The target is a cupin type-2 domain-containing protein from Dietzia. The site comprises an exposed strand at the start of the chain shown, the loop that follows it, and the adjoining sheet face, which is largely hydrophobic with acidic residues at one side.

Target sequence: MTFREITIEPGAGTGEHCHYGQLIAVVEQGELTHYADIHPGGVHVYSAGESIIEGAGYPHEGRNEGDEDVVLMVTYVIPEGKPLAETDLANCDH

Starting minibinder, 91 residues: MEITKEEQRFYSPEKGEEYRIYFESVTFSDEEVEKIVEEVRKEHPDVEDEEEFMYLVIRVALEKLIEDDRISKRFKKSLRAELEAVEELLR

Predicted structure:
């Protein structure tokens, strides 16, 4: 079980990836632009104070498309022996 | 418990700028997680929903970190924000 604070500078992004378990995140600062096919129109913007629940398997990317740092706190509940993020999209849901 | 810090750097040729992502992580060992799981089972023996049980485990872990003197005040602020989010899921 991992708790991670992530700070994303303007113009940065996580790159497209998936997870092997569930994530619970909160946006503490800024606005996170979340790209995923599960969203209507393929994108959702999470503002400060909003929570994000990410399911296993689906590819997604988080980006900072604003003018201030994005700060997230994330809880990772990942199966033993699996990485926090999978960047080889062949291993994600299609 | 392990505390780690990481940084990723990206250069944008289109923008001519470097930008960064910073990570600060706290990881419980499998043994530590199992102790928390046993605590939650004792305190909540009638919880059958796996998702609710998971949120209860996360809540206990967050509470332990908020009280831990090895955790910086800034990181504890982030942990309290996450705790509020988890508590909303439990309501």

All structures and binding outcomes here are computational estimates, and none has been measured.

In the starting model, binder strand 2 pairs with the backbone of target Met1 through Glu9, while binder helices 2 and 3 cover target Phe3, Ile24 and Met73. Each mutant carries replacements in the binder and is compared with the working design, the best one up to that point.

## Mutant 1

Leu65 to Met and Ser78 to Tyr replace a contact with target Phe3 and hydrogen bonds to target Glu5 and Glu28, respectively. Predicted affinity is reduced. Met65 still meets target Phe3, but Tyr78 lies against both glutamates and target Val71 without those bonds. Helix 2 also loses contacts, so the ring may disturb how the helices sit.

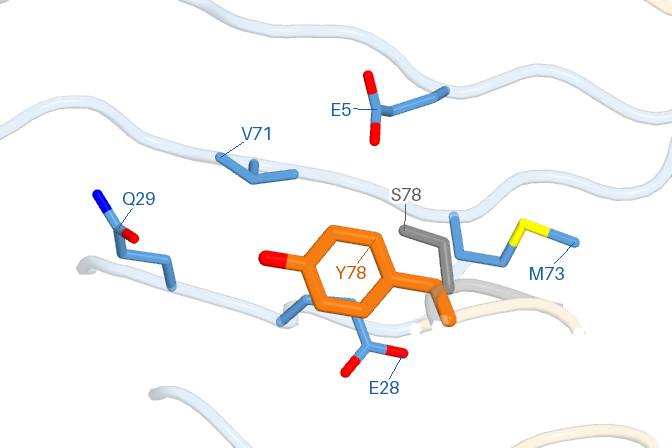
Ser78 to Tyr beside target Glu5, Glu28 and Val71, with the old side chain gray, the new one orange and target residues blue. Only one of the repeated predictions is pictured each time, with dashes for its possible hydrogen bonds; the text goes by what most predictions agree on, which may be fewer bonds.

## Mutant 2

Arg20 to Val alters a strand residue paired with target Glu9, and Phe75 to Leu alters a helix 3 residue resting on target Glu5 and Met73. The model suggests higher affinity, and both replacements are carried forward. Val20 keeps the backbone bonds, Leu75 makes little contact, and binder Arg74 gains contacts with target Glu5 and Thr7. Valine's preference for strands or the room freed beside Arg74 could contribute.

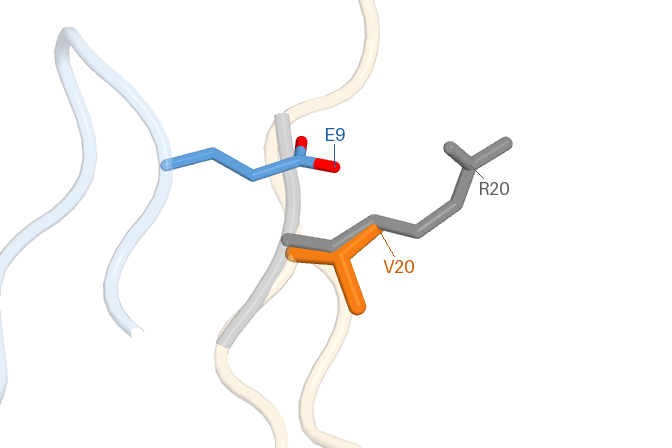
Arg20 to Val beside target Glu9.

## Mutant 3

Tyr22 to Val removes a ring that covers target Thr7 and hydrogen-bonds to target Glu9, while Ser78 to Arg changes the partner of target Glu5 and Glu28. The computed verdict is a loss. Arg78 forms salt bridges with both, but Val22 retains only backbone pairing. The bridges may not make up for the missing tyrosine contacts.

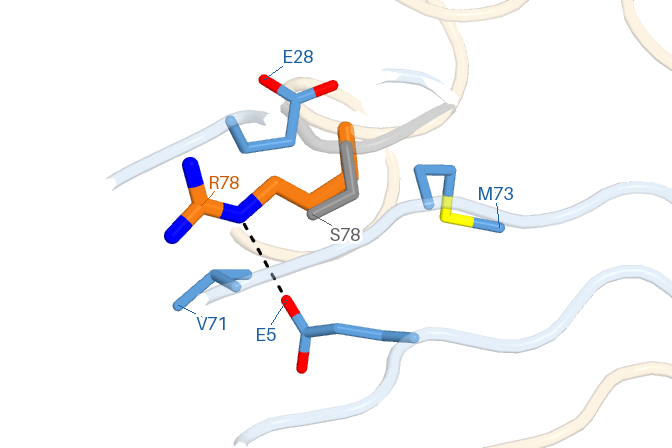
Ser78 to Arg near target Glu5, Glu28 and Met73.

## Mutant 4

Ile58 to Gln and Leu79 to Ile change two residues that touch target Phe3, with Leu79 also reaching target Met73. Expected affinity falls. Gln58 lies against target Met1, Thr75 and Val77, and Ile79 only grazes the target at Met73. Neither retains the Phe3 contact, suggesting poorer hydrophobic burial.

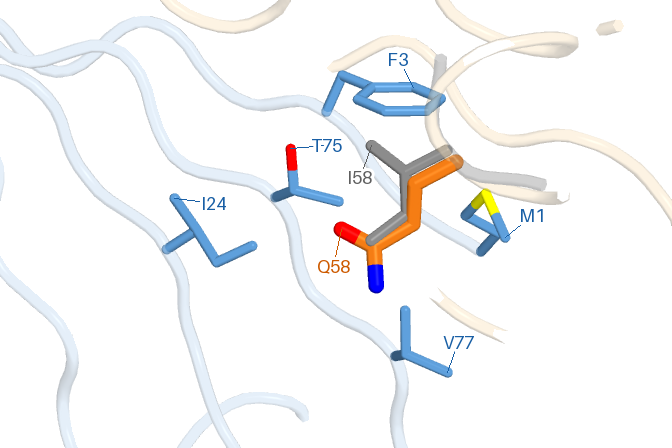
Ile58 to Gln among target Met1, Phe3, Thr75 and Val77.

## Mutant 5

Glu18 to Met, at the interface margin, accompanies Ser78 to Asp and Glu82 to Val, which replace hydrogen-bond partners of target Glu5 and Glu28, and of target Thr75, respectively. The model puts affinity lower than before. Met18 has no stable contact, Asp78 sits close to both glutamates, and Val82 touches target Val26 and Met73 without bonding to Thr75. Charge repulsion and lost hydrogen bonds are both plausible causes.

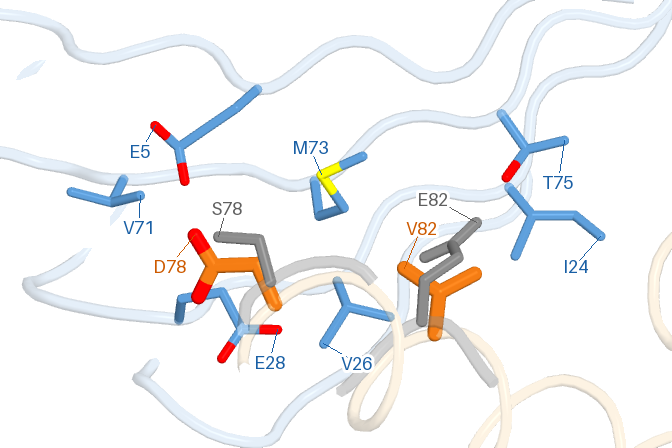
Glu82 to Val and Ser78 to Asp with target Glu5, Glu28, Met73 and Thr75.

## Mutant 6

Val26 to Ile affects a residue paired with target Phe3, Ile58 to Tyr one touching target Met1, Phe3 and Thr75, and Ser78 to Val one bonded to target Glu5 and Glu28. The prediction is a large loss. Ile26 stays paired, but Tyr58 gives up target Phe3 while bonding to the backbone of target Tyr76, and Val78 has no hydroxyl to offer. Excess bulk at 58 and lost polarity at 78 may both matter.

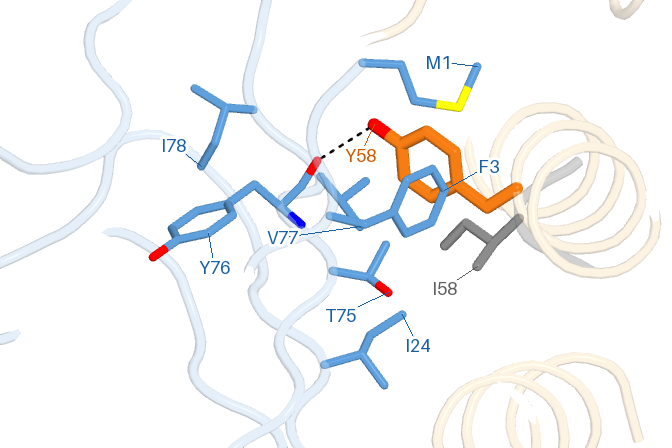
Ile58 to Tyr near target Met1, Phe3, Tyr76 and Val77.

## Mutant 7

Glu18 to Arg, Glu24 to Tyr and Val26 to Leu all fall in strand 2, where the old residues respectively skim target Glu9 and pair with target Glu5 and Phe3. Modelled affinity is reduced. Pairing persists and a like-charge contact disappears, but binder Arg74 and Ser78 lose hydrogen bonds to target Thr7 and Glu5, respectively. The cost may be indirect, since contacts at the replaced positions do not explain it.

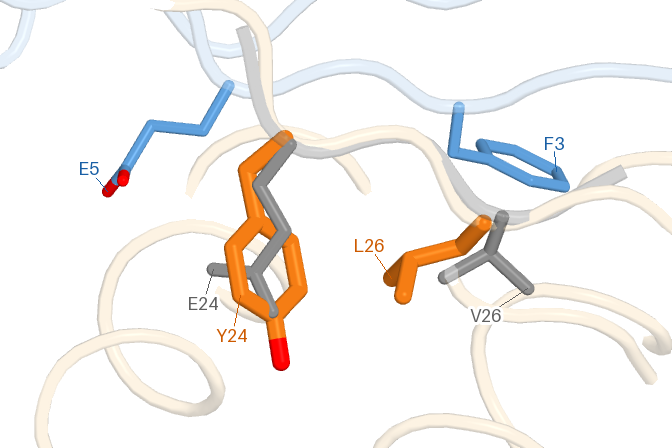
Glu24 to Tyr and Val26 to Leu opposite target Phe3 and Glu5.

## Mutant 8

Glu6 to Ser and Arg74 to Gln remove the charges that form salt bridges with target Arg4 and Glu5, respectively. The model leaves affinity about where it was, and the working design stands. Ser6 makes no lasting contact, while Gln74 hydrogen-bonds to target Glu5. These bridges appear to add little net benefit.

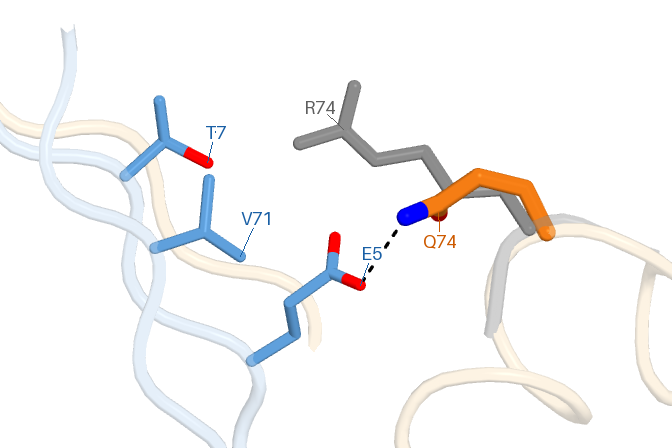
Arg74 to Gln near target Glu5, Thr7 and Val71.

## Mutant 9

Glu6 to Gln, Val20 to Trp and Glu82 to Lys replace partners of target Arg4, Glu9 and Thr75, in that order. The computed result is a large loss. Gln6 cannot keep the salt bridge, and Trp20 touches target Glu9 without backbone bonds. Lys82 bonds to target Thr75 and the backbone of target Ile24. Frayed strand pairing is a plausible cause, though the charge reversal may contribute.

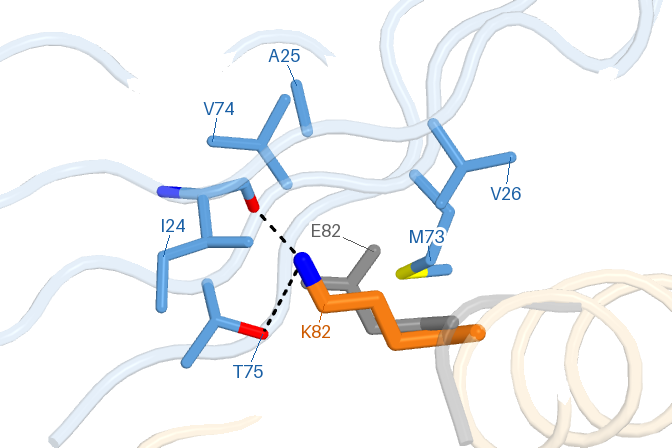
Glu82 to Lys among target Ile24, Met73 and Thr75.

## Mutant 10

Phe23 to Trp enlarges a side chain lying over target Arg4 and Ile6, and Leu65 to Phe enlarges one against target Phe3. Predicted affinity drops sharply. Both keep their partners, but binder Val20 unpairs from target Glu9 and binder Glu6 loses its salt bridge. The larger rings may displace the binder's sheet.

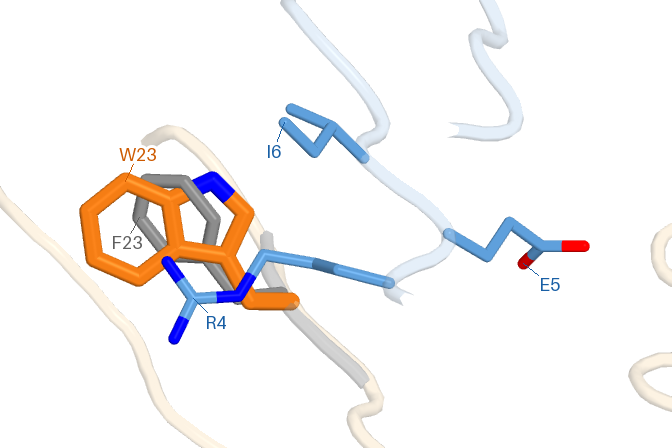
Phe23 to Trp beside target Arg4, Glu5 and Ile6.

## Mutant 11

Phe23 to Tyr, over target Arg4 and Ile6, joins Ser78 to Thr, beside target Glu5 and Glu28, and Ala85 to Phe, where alanine scarcely reaches target Val26 and Ser51. The model suggests higher affinity, and all three enter the working design. Tyr23 keeps its partners, Thr78 still bonds to target Glu5, and Phe85 spreads across target Ile24, Ala25, Ser51 and Ile53. Added hydrophobic burial is a likely benefit, although no replacement is tested alone.

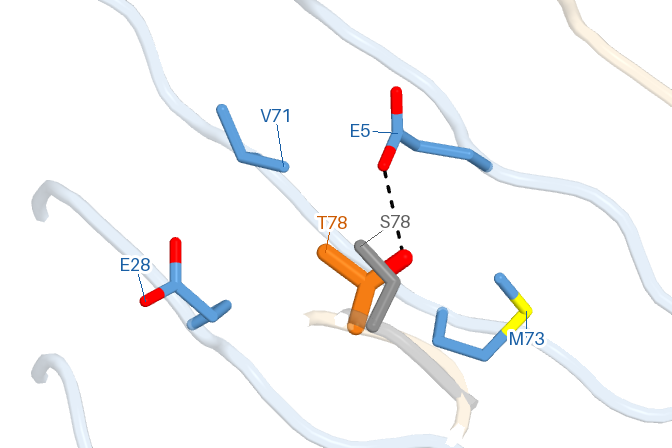
Ser78 to Thr near target Glu5, Glu28 and Met73.

## Mutant 12

Arg9 to His changes a residue with no stable target contact, Tyr23 to Met a ring over target Arg4 and Ile6, and Phe85 to Val a ring on the patch around target Ile24 and Ile53. The predicted verdict is a loss. His9 remains unengaged and Met23 keeps the same partners, while Val85 reaches only target Val26 and Ser51. Reduced coverage of the patch may be responsible.

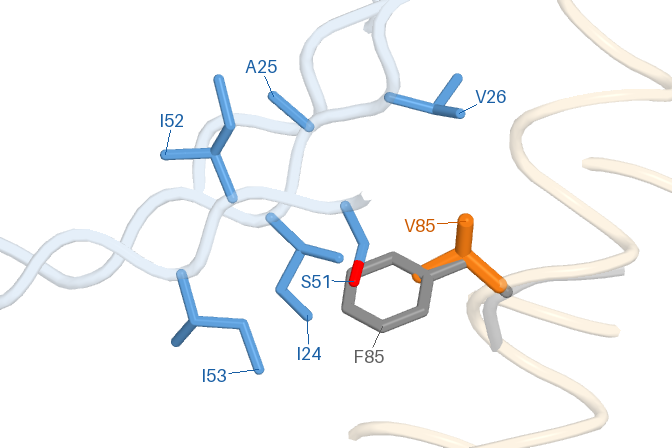
Phe85 to Val with target Ile24, Val26, Ser51 and Ile53.

## Mutant 13

Tyr23 to Met and Phe85 to Val remove the same rings from the target's edge strand and hydrophobic patch, this time with binder Arg9 retained. Computed affinity is reduced. Both new residues make the same contacts as in mutant 12. His9 is therefore not needed for the loss, and at least one ring appears useful.

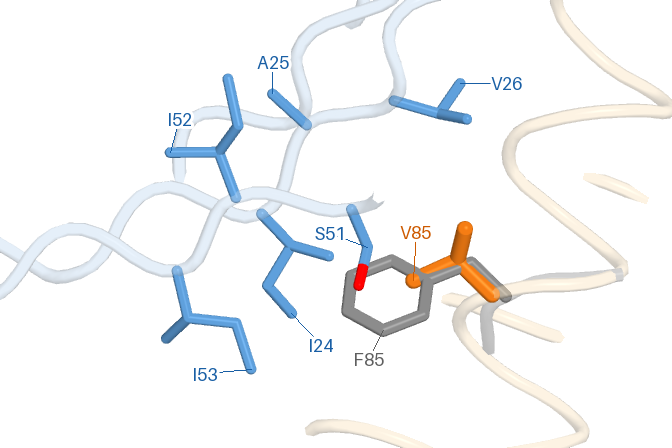
Phe85 to Val facing target Ile24, Ala25, Val26 and Ser51.

## Mutant 14

Glu17 to Asn and Glu51 to Gln alter residues with little or no target contact, while Thr78 to Arg replaces a hydrogen-bond partner of target Glu5. The model leaves affinity essentially unchanged, so none is retained. The amides remain peripheral, and Arg78 forms salt bridges with target Glu5 and Glu28. The cost of desolvating and ordering arginine may offset that attraction.

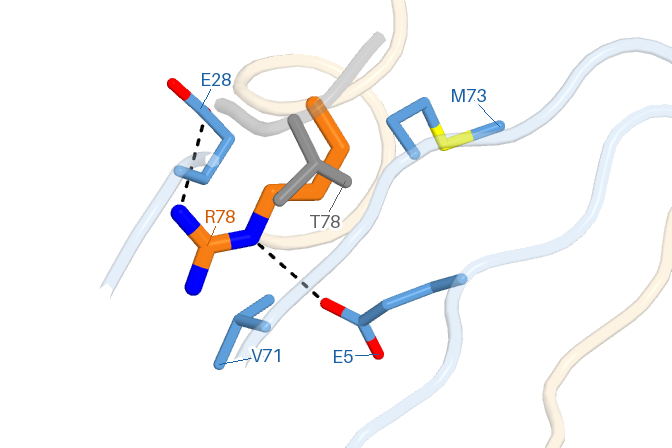
Thr78 to Arg among target Glu5, Glu28, Val71 and Met73.

## Mutant 15

Glu17 to Asn, outside the interface, accompanies Leu75 to Phe, which restores the starting residue where leucine touches target Glu5. The calculation returns a loss. Asn17 makes no stable contact, and Phe75 adds target Met73, but binder Leu79 loses target Phe3. Since Asn17 also occurs in the neutral mutant 14, the ring is the likelier cause, perhaps through crowding.

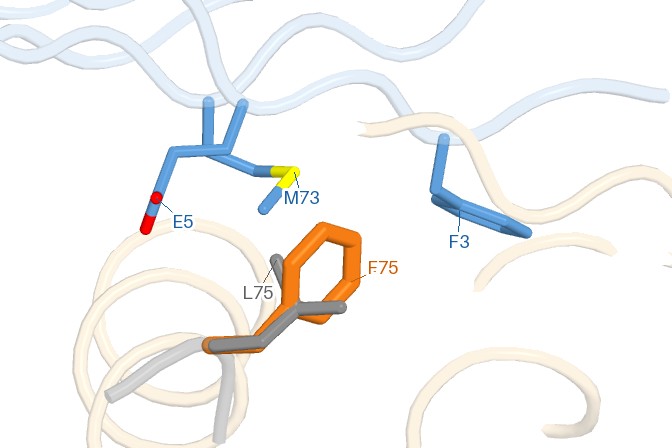
Leu75 to Phe near target Phe3, Glu5 and Met73.

## Mutant 16

Thr27 to Ser changes a residue hydrogen-bonded to target Thr2, and Leu62 to Asp one nestled against target Phe3. Expected affinity is greatly reduced. Ser27 preserves the bond, whereas Asp62 hardly reaches the ring. A charge introduced into this hydrophobic cluster is the more probable cause.

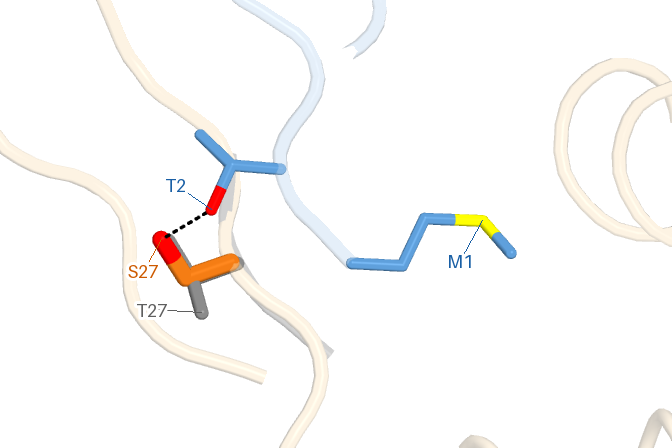
Thr27 to Ser beside target Met1 and Thr2.

## Mutant 17

Thr27 to Tyr replaces the partner of target Thr2, while Leu75 to Pro and Thr78 to Tyr replace two contacts of target Glu5. The model suggests far lower affinity. It cannot place the binder reliably, so new contacts are unknown. Proline may disrupt helix 3, and the tyrosines may be hard to accommodate.

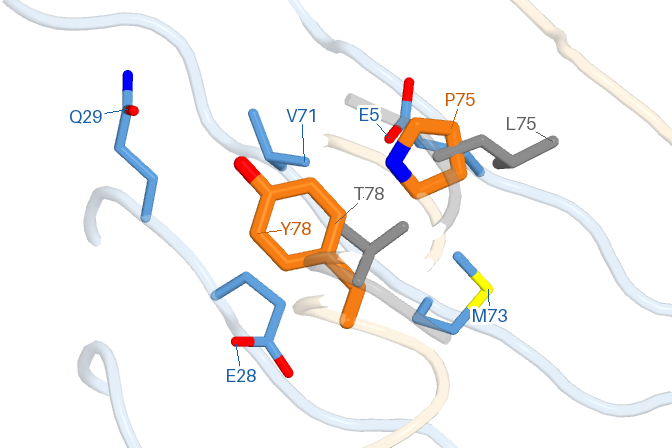
Thr78 to Tyr and Leu75 to Pro with target Glu5, Glu28 and Met73.

## Mutant 18

Ile21 to Lys alters a residue tucked against target Ile8 and Ala12 through Thr14, Tyr22 to Phe one paired with target Thr7, and Leu79 to Val one touching target Phe3 and Met73. The computed verdict is a large loss. Lys21 forms a salt bridge with target Glu9 instead, Phe22 loses stable contact, and Val79 only brushes target Met73. Binder Tyr19 also loses loop contacts, suggesting that this end of the strand peels away.

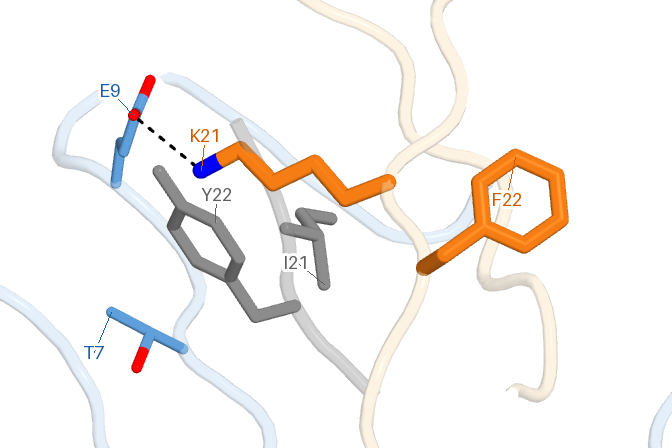
Ile21 to Lys and Tyr22 to Phe near target Thr7 and Glu9, with the old binder superposed on the new pose.

## The resulting design

Mutant 11 is the best overall, with a confidently modelled interface and predicted binding far better than at the start. It carries Arg20 to Val, Phe23 to Tyr, Phe75 to Leu, Ser78 to Thr and Ala85 to Phe.

Final sequence: MEITKEEQRFYSPEKGEEYVIYYESVTFSDEEVEKIVEEVRKEHPDVEDEEEFMYLVIRVALEKLIEDDRISKRLKKTLRAELEFVEELLR

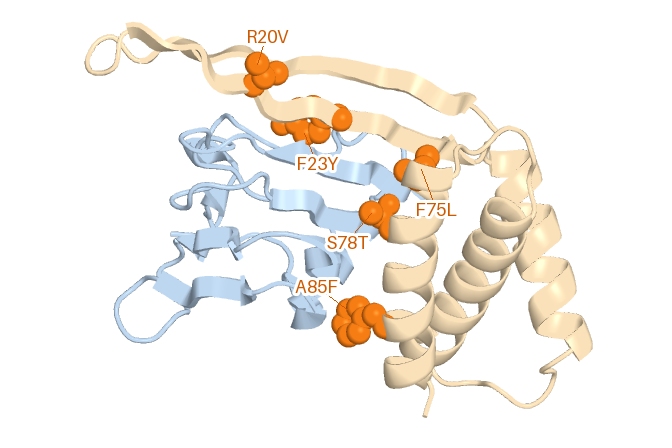
The final complex, with the target pale blue, the binder pale orange and side chains that differ from the start as orange spheres.

The predictions favor a binder strand paired along target Met1 through Glu9, with compact Val20, hydrophobic Ile21 and tyrosines at 22 and 23. On the binder helices, they favor aliphatic residues at 58, 62, 65 and 79 around target Phe3, leucine at 75, and an aromatic ring at 85 over target Ile24 and Ile53. A small hydroxyl side chain at binder position 78 suits target Glu5, and binder Glu82 supplies a hydrogen bond to target Thr75. These preferences are inferred from combined replacements.

Extra salt bridges bring no clear predicted gain. The models disfavor polar or charged residues in the cluster around target Phe3, an acid beside target Glu5 and Glu28, proline in binder helix 3, and bulky replacements that loosen the strand pairing.